Side-chain swaps in an antibody Fv designed against the FixU homolog

A charged protein surface is already well served by water, so a binder that covers it must make up for the hydration it removes. The site on the FixU homolog from Sinorhizobium fredii posed this problem, with lysines, arginines, carboxylates and a few nonpolar side chains spread across strands and loops. All structures and outcomes described here were computed from a structural model and remain plausible but untested predictions.

The target sequence was: MRVTIRRSGSGLSAYVPKKDIEEPIVKVENESLWGGFVVLRNGWRLLLPDLPEDTSLPVTVEARKIVNDAARKETS

The starting Fv was: VH: QVQLVQSGAEVKKPGASVKVSCKASGYTFLNYDMNWVRQAPRQGLEWMGMIDASNGYTRYAQKFKDRVTMTRDTSTSTVYMELSSLRSEDTAVYYCAREDEYYPSSDYFDYWGQGTLVTVSS VL: DIVMTQTPLSLSVTPGQPASISCRSSESLQDPNGINYLYWYLHKPGQPPQLLIYLVSNRASGVPDRFSGSGSGTDFTLKISRVEAEDVGVYYCMQDVQGLNTFGGGTKVEIK

Co-folded model of the target and the binder:
Amino acid sequence: MRVTIRRSGSGLSAYVPKKDIEEPIVKVENESLWGGFVVLRNGWRLLLPDLPEDTSLPVTVEARKIVNDAARKETS
Amino acid sequence: QVQLVQSGAEVKKPGASVKVSCKASGYTFLNYDMNWVRQAPRQGLEWMGMIDASNGYTRYAQKFKDRVTMTRDTSTSTVYMELSSLRSEDTAVYYCAREDEYYPSSDYFDYWGQGTLVTVSS
Amino acid sequence: DIVMTQTPLSLSVTPGQPASISCRSSESLQDPNGINYLYWYLHKPGQPPQLLIYLVSNRASGVPDRFSGSGSGTDFTLKISRVEAEDVGVYYCMQDVQGLNTFGGGTKVEIK
Repeated sequence: MRVTIRRSGSGLSAYVPKKDIEEPIVKVENESLWGGFVVLRNGWRLLLPDLPEDTSLPVTVEARKIVNDAARKETS
Repeated sequence: QVQLVQSGAEVKKPGASVKVSCKASGYTFLNYDMNWVRQAPRQGLEWMGMIDASNGYTRYAQKFKDRVTMTRDTSTSTVYMELSSLRSEDTAVYYCAREDEYYPSSDYFDYWGQGTLVTVSS
Repeated sequence: DIVMTQTPLSLSVTPGQPASISCRSSESLQDPNGINYLYWYLHKPGQPPQLLIYLVSNRASGVPDRFSGSGSGTDFTLKISRVEAEDVGVYYCMQDVQGLNTFGGGTKVEIK
């Protein structure tokens, strides 16, 4: 999934061009951002590629959306 | 084994609606977008739109946006495409196609359903 | 919508000879990172379409190396270095710059 990571107000947001959706990033796995999960306000989890911490924003990257590994049905 | 199994062929009159189903198996349904592509006789491929299985968000090609509705049922891992106000030009084979979410590329269709023939005739 | 124009509309090729298919877009398919969102599909009779090439020049899994893609911006080319009987079908370019996919009109490849 193509995602543009950019500054928005006092924080970061993810823009998804294919869906024309912009959501604030509300949690990050890695302080450096890259190589880990981010969580969007809409509940999406995105695995970001491994990039340098000093990568300039805005940047468009390929991210993997993971909705839920532990569904209520206990399989995933 | 990723599989996309579509509902059977349909014959419709002009002005009616058709609803085609696409049942997914062999993968985590909520993690992948589903697309619909059609081919009319002696014509090329035509992208109709997509649905995000996780939240039901849809995006439609301009040509179809007033007549197409895509929905999904997460409990059955099934996507639906409904086309209303049918015309003879809507006679086509309709395919569901899963969008690949793998790095380094997404945005191409890796698995396709078998196709559903919809015939619109008076 | 981005219009994709393919030429020629059809090719009749002697087995073992090369084939070349052109795809031109009404707008640049290139993003700010220099990535071109251009894909090639093959639609064989009686089968669903199959991916051949993604992001201009990358062969999908199982696609023979006689298939190659090139181009940037608005002009793209698919080449088959030696056409074989199994290559018969209709070839489509597709763009996905902004998530509103469009296909080219198709190029039918036949064996003489």

Residues are numbered sequentially along each chain, without an antibody numbering scheme. Each variant was made from the running best and compared with it.

Heavy-chain E101->V + D107->Y improved the modelled interface and became the running best. Heavy-chain D107 had formed a salt bridge with target R2 but lay near the like charge of target E62. The tyrosine instead rested against target M1 and K18 and hydrogen-bonded to the R2 backbone. Heavy-chain position 101 made only glancing contact before and after. Relief of repulsion and added packing may have outweighed the lost salt bridge, although the pose also shifted and neither swap was tested alone.

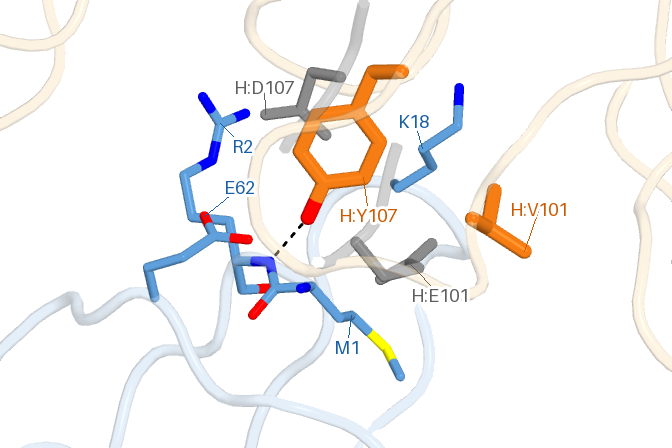
Heavy-chain E101->V + D107->Y beside target M1, R2, K18 and E62, with old side chains gray, new ones orange and target residues blue. Only one of the repeated predictions is pictured each time, with dashes for its possible hydrogen bonds; the text follows the consensus of the predictions, so the two can differ.

With heavy-chain R59->Y + light-chain N33->S, the modelled interface deteriorated sharply. The arginine had hydrogen-bonded to the backbone of target K18 and lain against K19, while the asparagine had bonded to the backbone of target T60. The variant could not be placed reliably on the target, so loss of these bonds was only a possible cause.

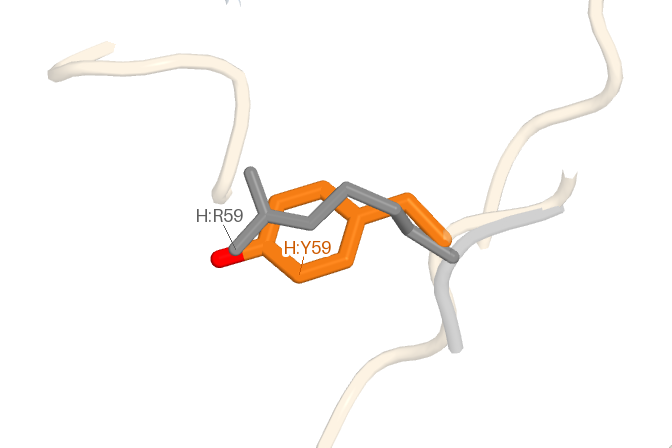
Heavy-chain R59->Y, with the earlier binder superimposed on the new pose.

Heavy-chain P104->V + light-chain Q98->I improved the modelled interface, and both were carried forward. The proline had packed against target E62, whereas the valine only grazed target M1. Light-chain position 98 stayed at the fringe of target P17 and K18. The gains appeared elsewhere: heavy-chain N31 met target V67, and heavy-chain Y102 packed against target K19 and formed a main-chain hydrogen bond with target K65. Removing the rigid proline may have let CDR-H3 settle differently.

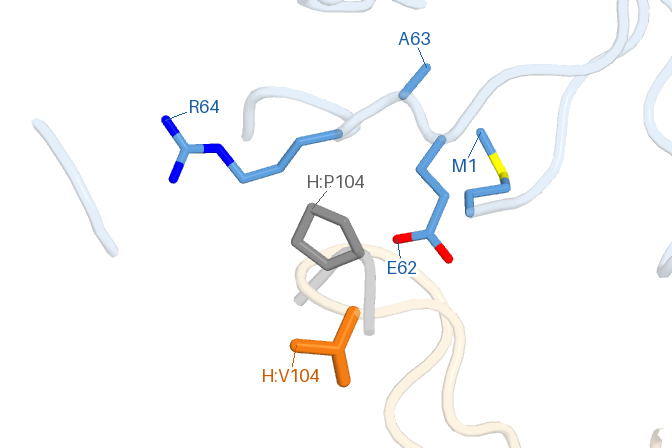
Heavy-chain P104->V near target M1, E62, A63 and R64.

The modelled interface deteriorated with heavy-chain N31->D + S105->D. Heavy-chain position 31 kept its contact with target V67. At heavy-chain position 105, the serine's hydrogen bonds to the backbone of target M1 and R2 disappeared, and a carboxylate now sat near target E62. Heavy-chain Y102 also lost its main-chain bond to target K65. Exchanging a hydrogen-bond donor for a repelled charge probably cost more than new contacts from heavy-chain T28 returned.

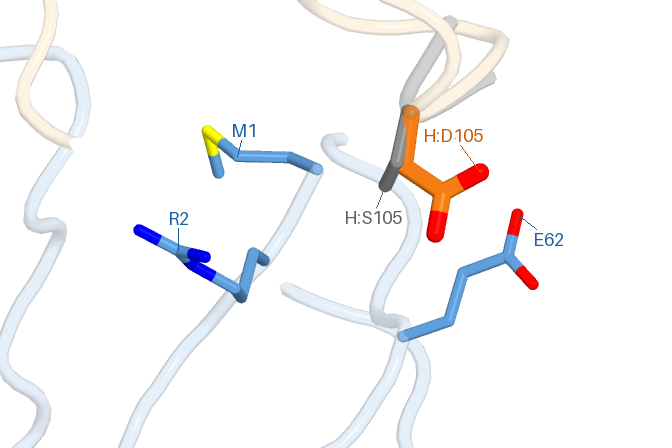
Heavy-chain S105->D near target M1, R2 and E62.

Light-chain Y37->D + V97->L improved the modelled interface and joined the running best. The tyrosine had merely leaned on target R2, whereas the aspartate formed a salt bridge with it. Heavy-chain V104 and S105 also gained hydrogen bonds from their backbones to target M1 and R2, respectively. Light-chain position 97 had no persistent target contact in either form, making the charge pair the likelier explanation, though it was not isolated.

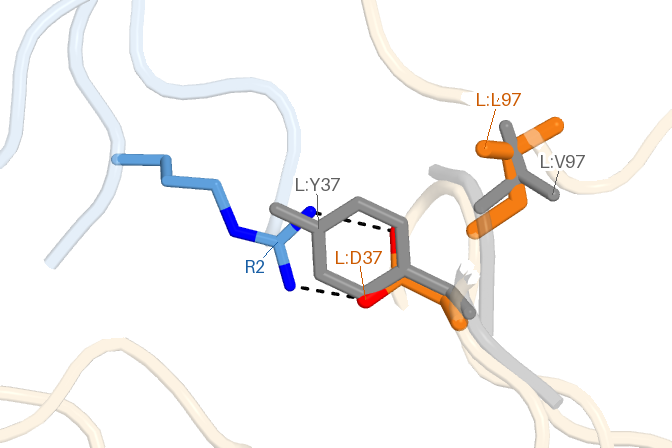
Light-chain Y37->D + V97->L with target R2.

Heavy-chain Y57->L + light-chain P32->D left the modelled interface essentially unchanged and were not kept. The leucine preserved packing against target I21 but gave up the tyrosine's contacts with target K19, including a hydrogen bond to its backbone. The aspartate hydrogen-bonded to target T60, where the proline had packed. Losses and gains may have cancelled.

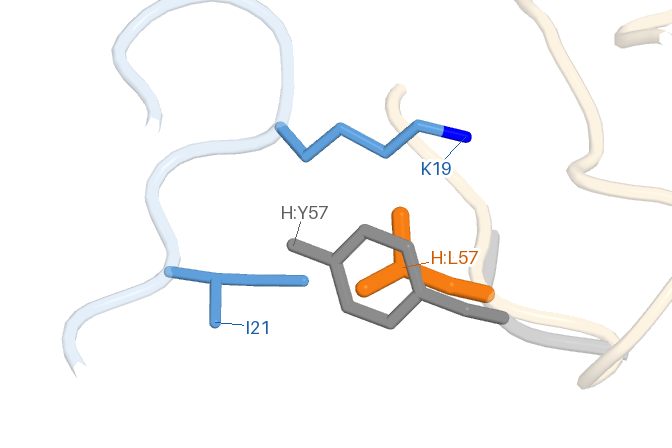
Heavy-chain Y57->L beside target K19 and I21.

After heavy-chain Y103->E + V104->M, the modelled interface was about the same, and the running best stood. The glutamate formed a salt bridge with target R72 but lacked the tyrosine's packing against target K73, which now paired with heavy-chain D100. The methionine retained the main-chain bond to target M1, suggesting that this position contributed chiefly through its backbone.

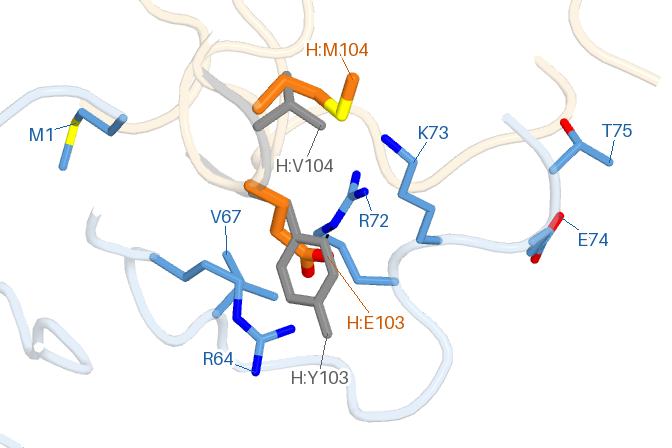
Heavy-chain Y103->E + V104->M among target M1, R64, R72 and K73.

Heavy-chain R59->S + Y103->N made the modelled interface deteriorate. The short serine had no lasting target contact, where the arginine had reached target K18 and K19. The asparagine touched target R64 and hydrogen-bonded to R72, replacing aromatic packing against R72 and K73. Heavy-chain Y57 and light-chain P32 also lost packing. Since heavy-chain position 103 had tolerated glutamate, the missing arginine seemed the more probable cause.

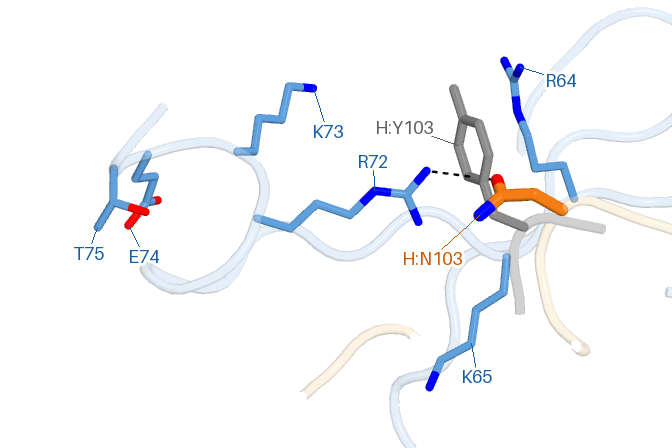
Heavy-chain Y103->N near target R64, K65, R72 and K73.

With heavy-chain N31->M + light-chain D37->V, the modelled interface deteriorated markedly. The methionine lay against target V67, as the asparagine had. The valine still touched target R2 but could not pair with its charge, and heavy-chain Y102 lost contacts with target K19, W44 and K65. Together with the earlier replacement of tyrosine, this suggested that light-chain position 37 was better served by an acid than by packing alone.

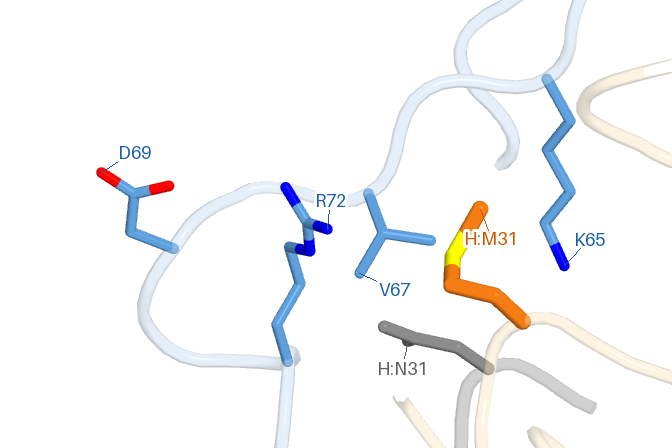
Heavy-chain N31->M near target K65, V67, D69 and R72.

Heavy-chain D33->Y + V101->Y caused a large deterioration of the modelled interface. The aspartate had formed a salt bridge with target K19, and the valine had by now nestled against target M1 and K18. No dependable binding geometry emerged for the variant. A lost charge pair and crowding by two large rings were both plausible, but could not be separated.

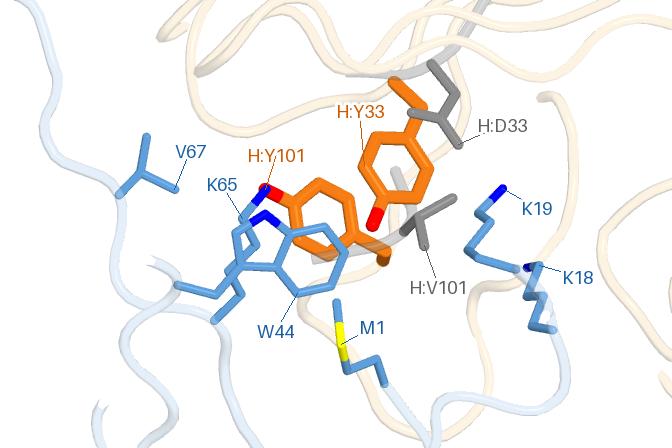
Heavy-chain D33->Y + V101->Y with target M1, K18, K19, W44, K65 and V67.

Light-chain I98->Q + N101->D made no appreciable difference to the modelled interface and were not adopted. Both positions only brushed target K18 before and after, and the new acid formed no salt bridge. Elsewhere, hydrogen bonds to target N68 and D69 appeared as packing against target I21 and K73 was lost. Tolerance of the restored glutamine hinted that the isoleucine had mattered little.

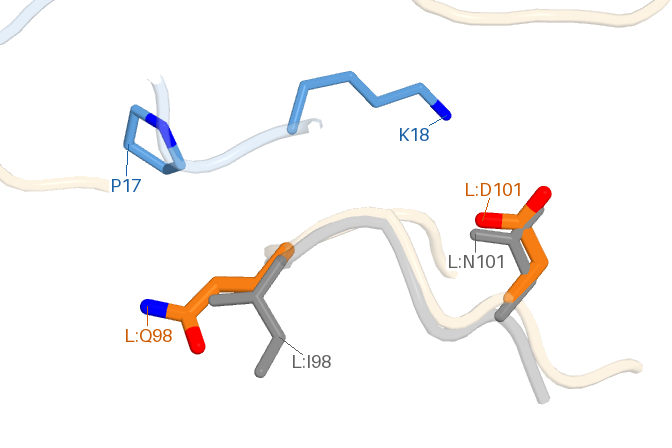
Light-chain I98->Q + N101->D beside target P17 and K18.

Under heavy-chain R59->E + Y102->F, the modelled interface deteriorated severely. The tyrosine had sat among target M1, K19, W44 and K65 and hydrogen-bonded to K19. Phenylalanine lacks its hydroxyl, and glutamate cannot donate the arginine's hydrogen bond to the target K18 backbone. The variant's placement was too uncertain to show which loss mattered, although the result matched the other replacements of heavy-chain R59.

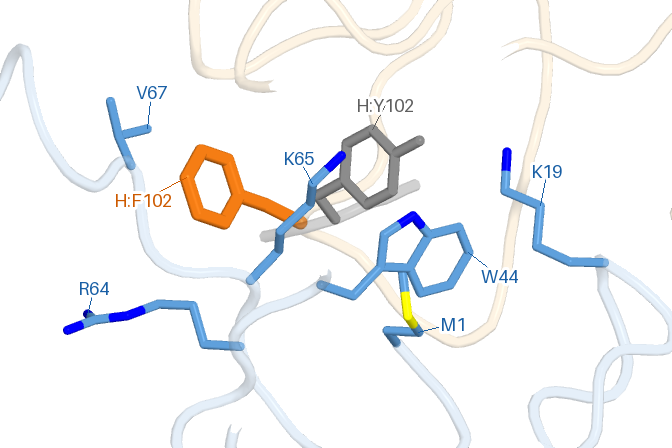
Heavy-chain Y102->F among target M1, K19, W44, R64, K65 and V67.

Heavy-chain T28->Y + light-chain D96->W led to a steep deterioration of the modelled interface. The tyrosine extended the threonine's contact with target D69 to A70 and K73, adding hydrogen bonds to the target backbone. The tryptophan still lay against target K18, but the salt bridge was gone. The pose shifted, and heavy-chain D52 and R59 lost their interactions with the target K18–K19 loop. Gains at the rim apparently could not offset disruption around these lysines.

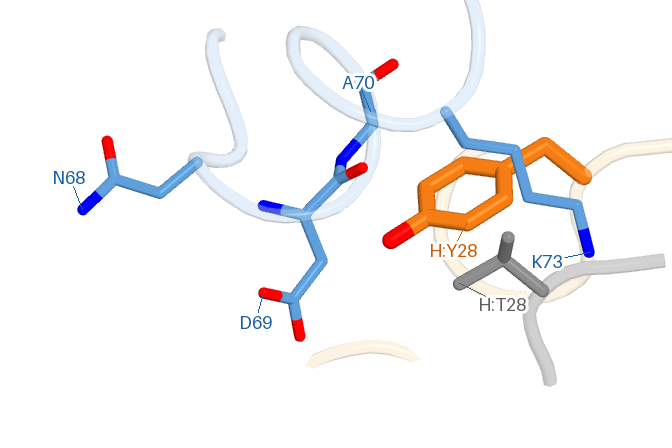
Heavy-chain T28->Y near target N68, D69, A70 and K73.

With light-chain D31->Q + N101->Q, the modelled interface deteriorated greatly. Light-chain position 31 went from a salt bridge with target R2 to simple packing, while light-chain position 101 remained marginal. Heavy-chain Y57, Y102 and Y103 each lost some packing. A neutral amide was probably a poor substitute for a carboxylate beside this arginine.

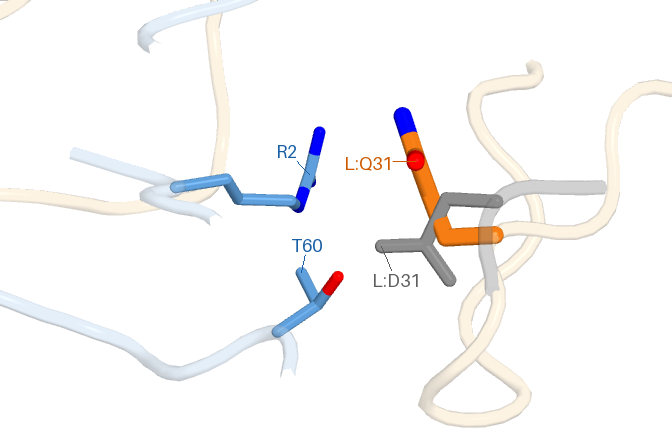
Light-chain D31->Q beside target R2 and T60.

Heavy-chain D100->Y + light-chain I35->Q made the modelled interface deteriorate strongly. The aspartate had paired with target R72, whereas the isoleucine had only skimmed target R2 and E62. Loss of the salt bridge was a reasonable suspect, but the variant had no trustworthy pose in which to check it.

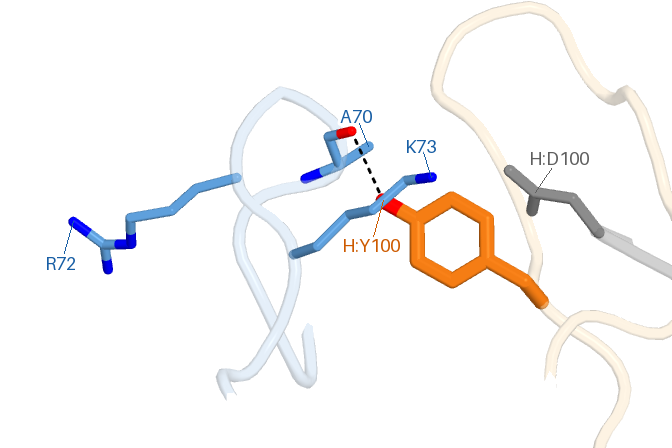
Heavy-chain D100->Y near target A70, R72 and K73.

The best design overall combined heavy-chain E101->V + P104->V + D107->Y with light-chain Y37->D + V97->L + Q98->I. Its modelled interface was greatly improved over the start and was predicted with moderate confidence.

Its sequence was: VH: QVQLVQSGAEVKKPGASVKVSCKASGYTFLNYDMNWVRQAPRQGLEWMGMIDASNGYTRYAQKFKDRVTMTRDTSTSTVYMELSSLRSEDTAVYYCAREDVYYVSSYYFDYWGQGTLVTVSS VL: DIVMTQTPLSLSVTPGQPASISCRSSESLQDPNGINDLYWYLHKPGQPPQLLIYLVSNRASGVPDRFSGSGSGTDFTLKISRVEAEDVGVYYCMQDLIGLNTFGGGTKVEIK

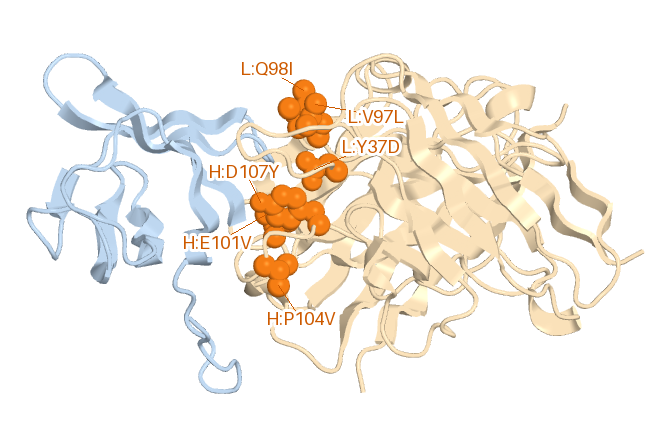
The whole final complex, with the target pale blue, the binder pale orange and side chains that differ from the start as orange spheres.

Overall, the predictions favored acids placed directly against the target's basic residues: light-chain D31 and D37 at target R2, light-chain D96 and heavy-chain E99 at target K18, heavy-chain D33 and D52 at target K19, and heavy-chain D100 at target R72. Around these, they favored a long hydrogen-bond donor at heavy-chain R59 and, in the heavy-chain CDR-H3, a compact nonpolar V101, a small hydroxyl at S105, an available backbone amide at position 104, and tyrosines at 102 and 107 that both packed and hydrogen-bonded. Heavy-chain positions 57 and 103 and light-chain position 98 appeared more tolerant. The predictions disfavored acids near target E62, replacement of heavy-chain R59, and trading the salt bridges listed here for neutral or bulky side chains. Because swaps were always paired, each single-position preference remained an inference.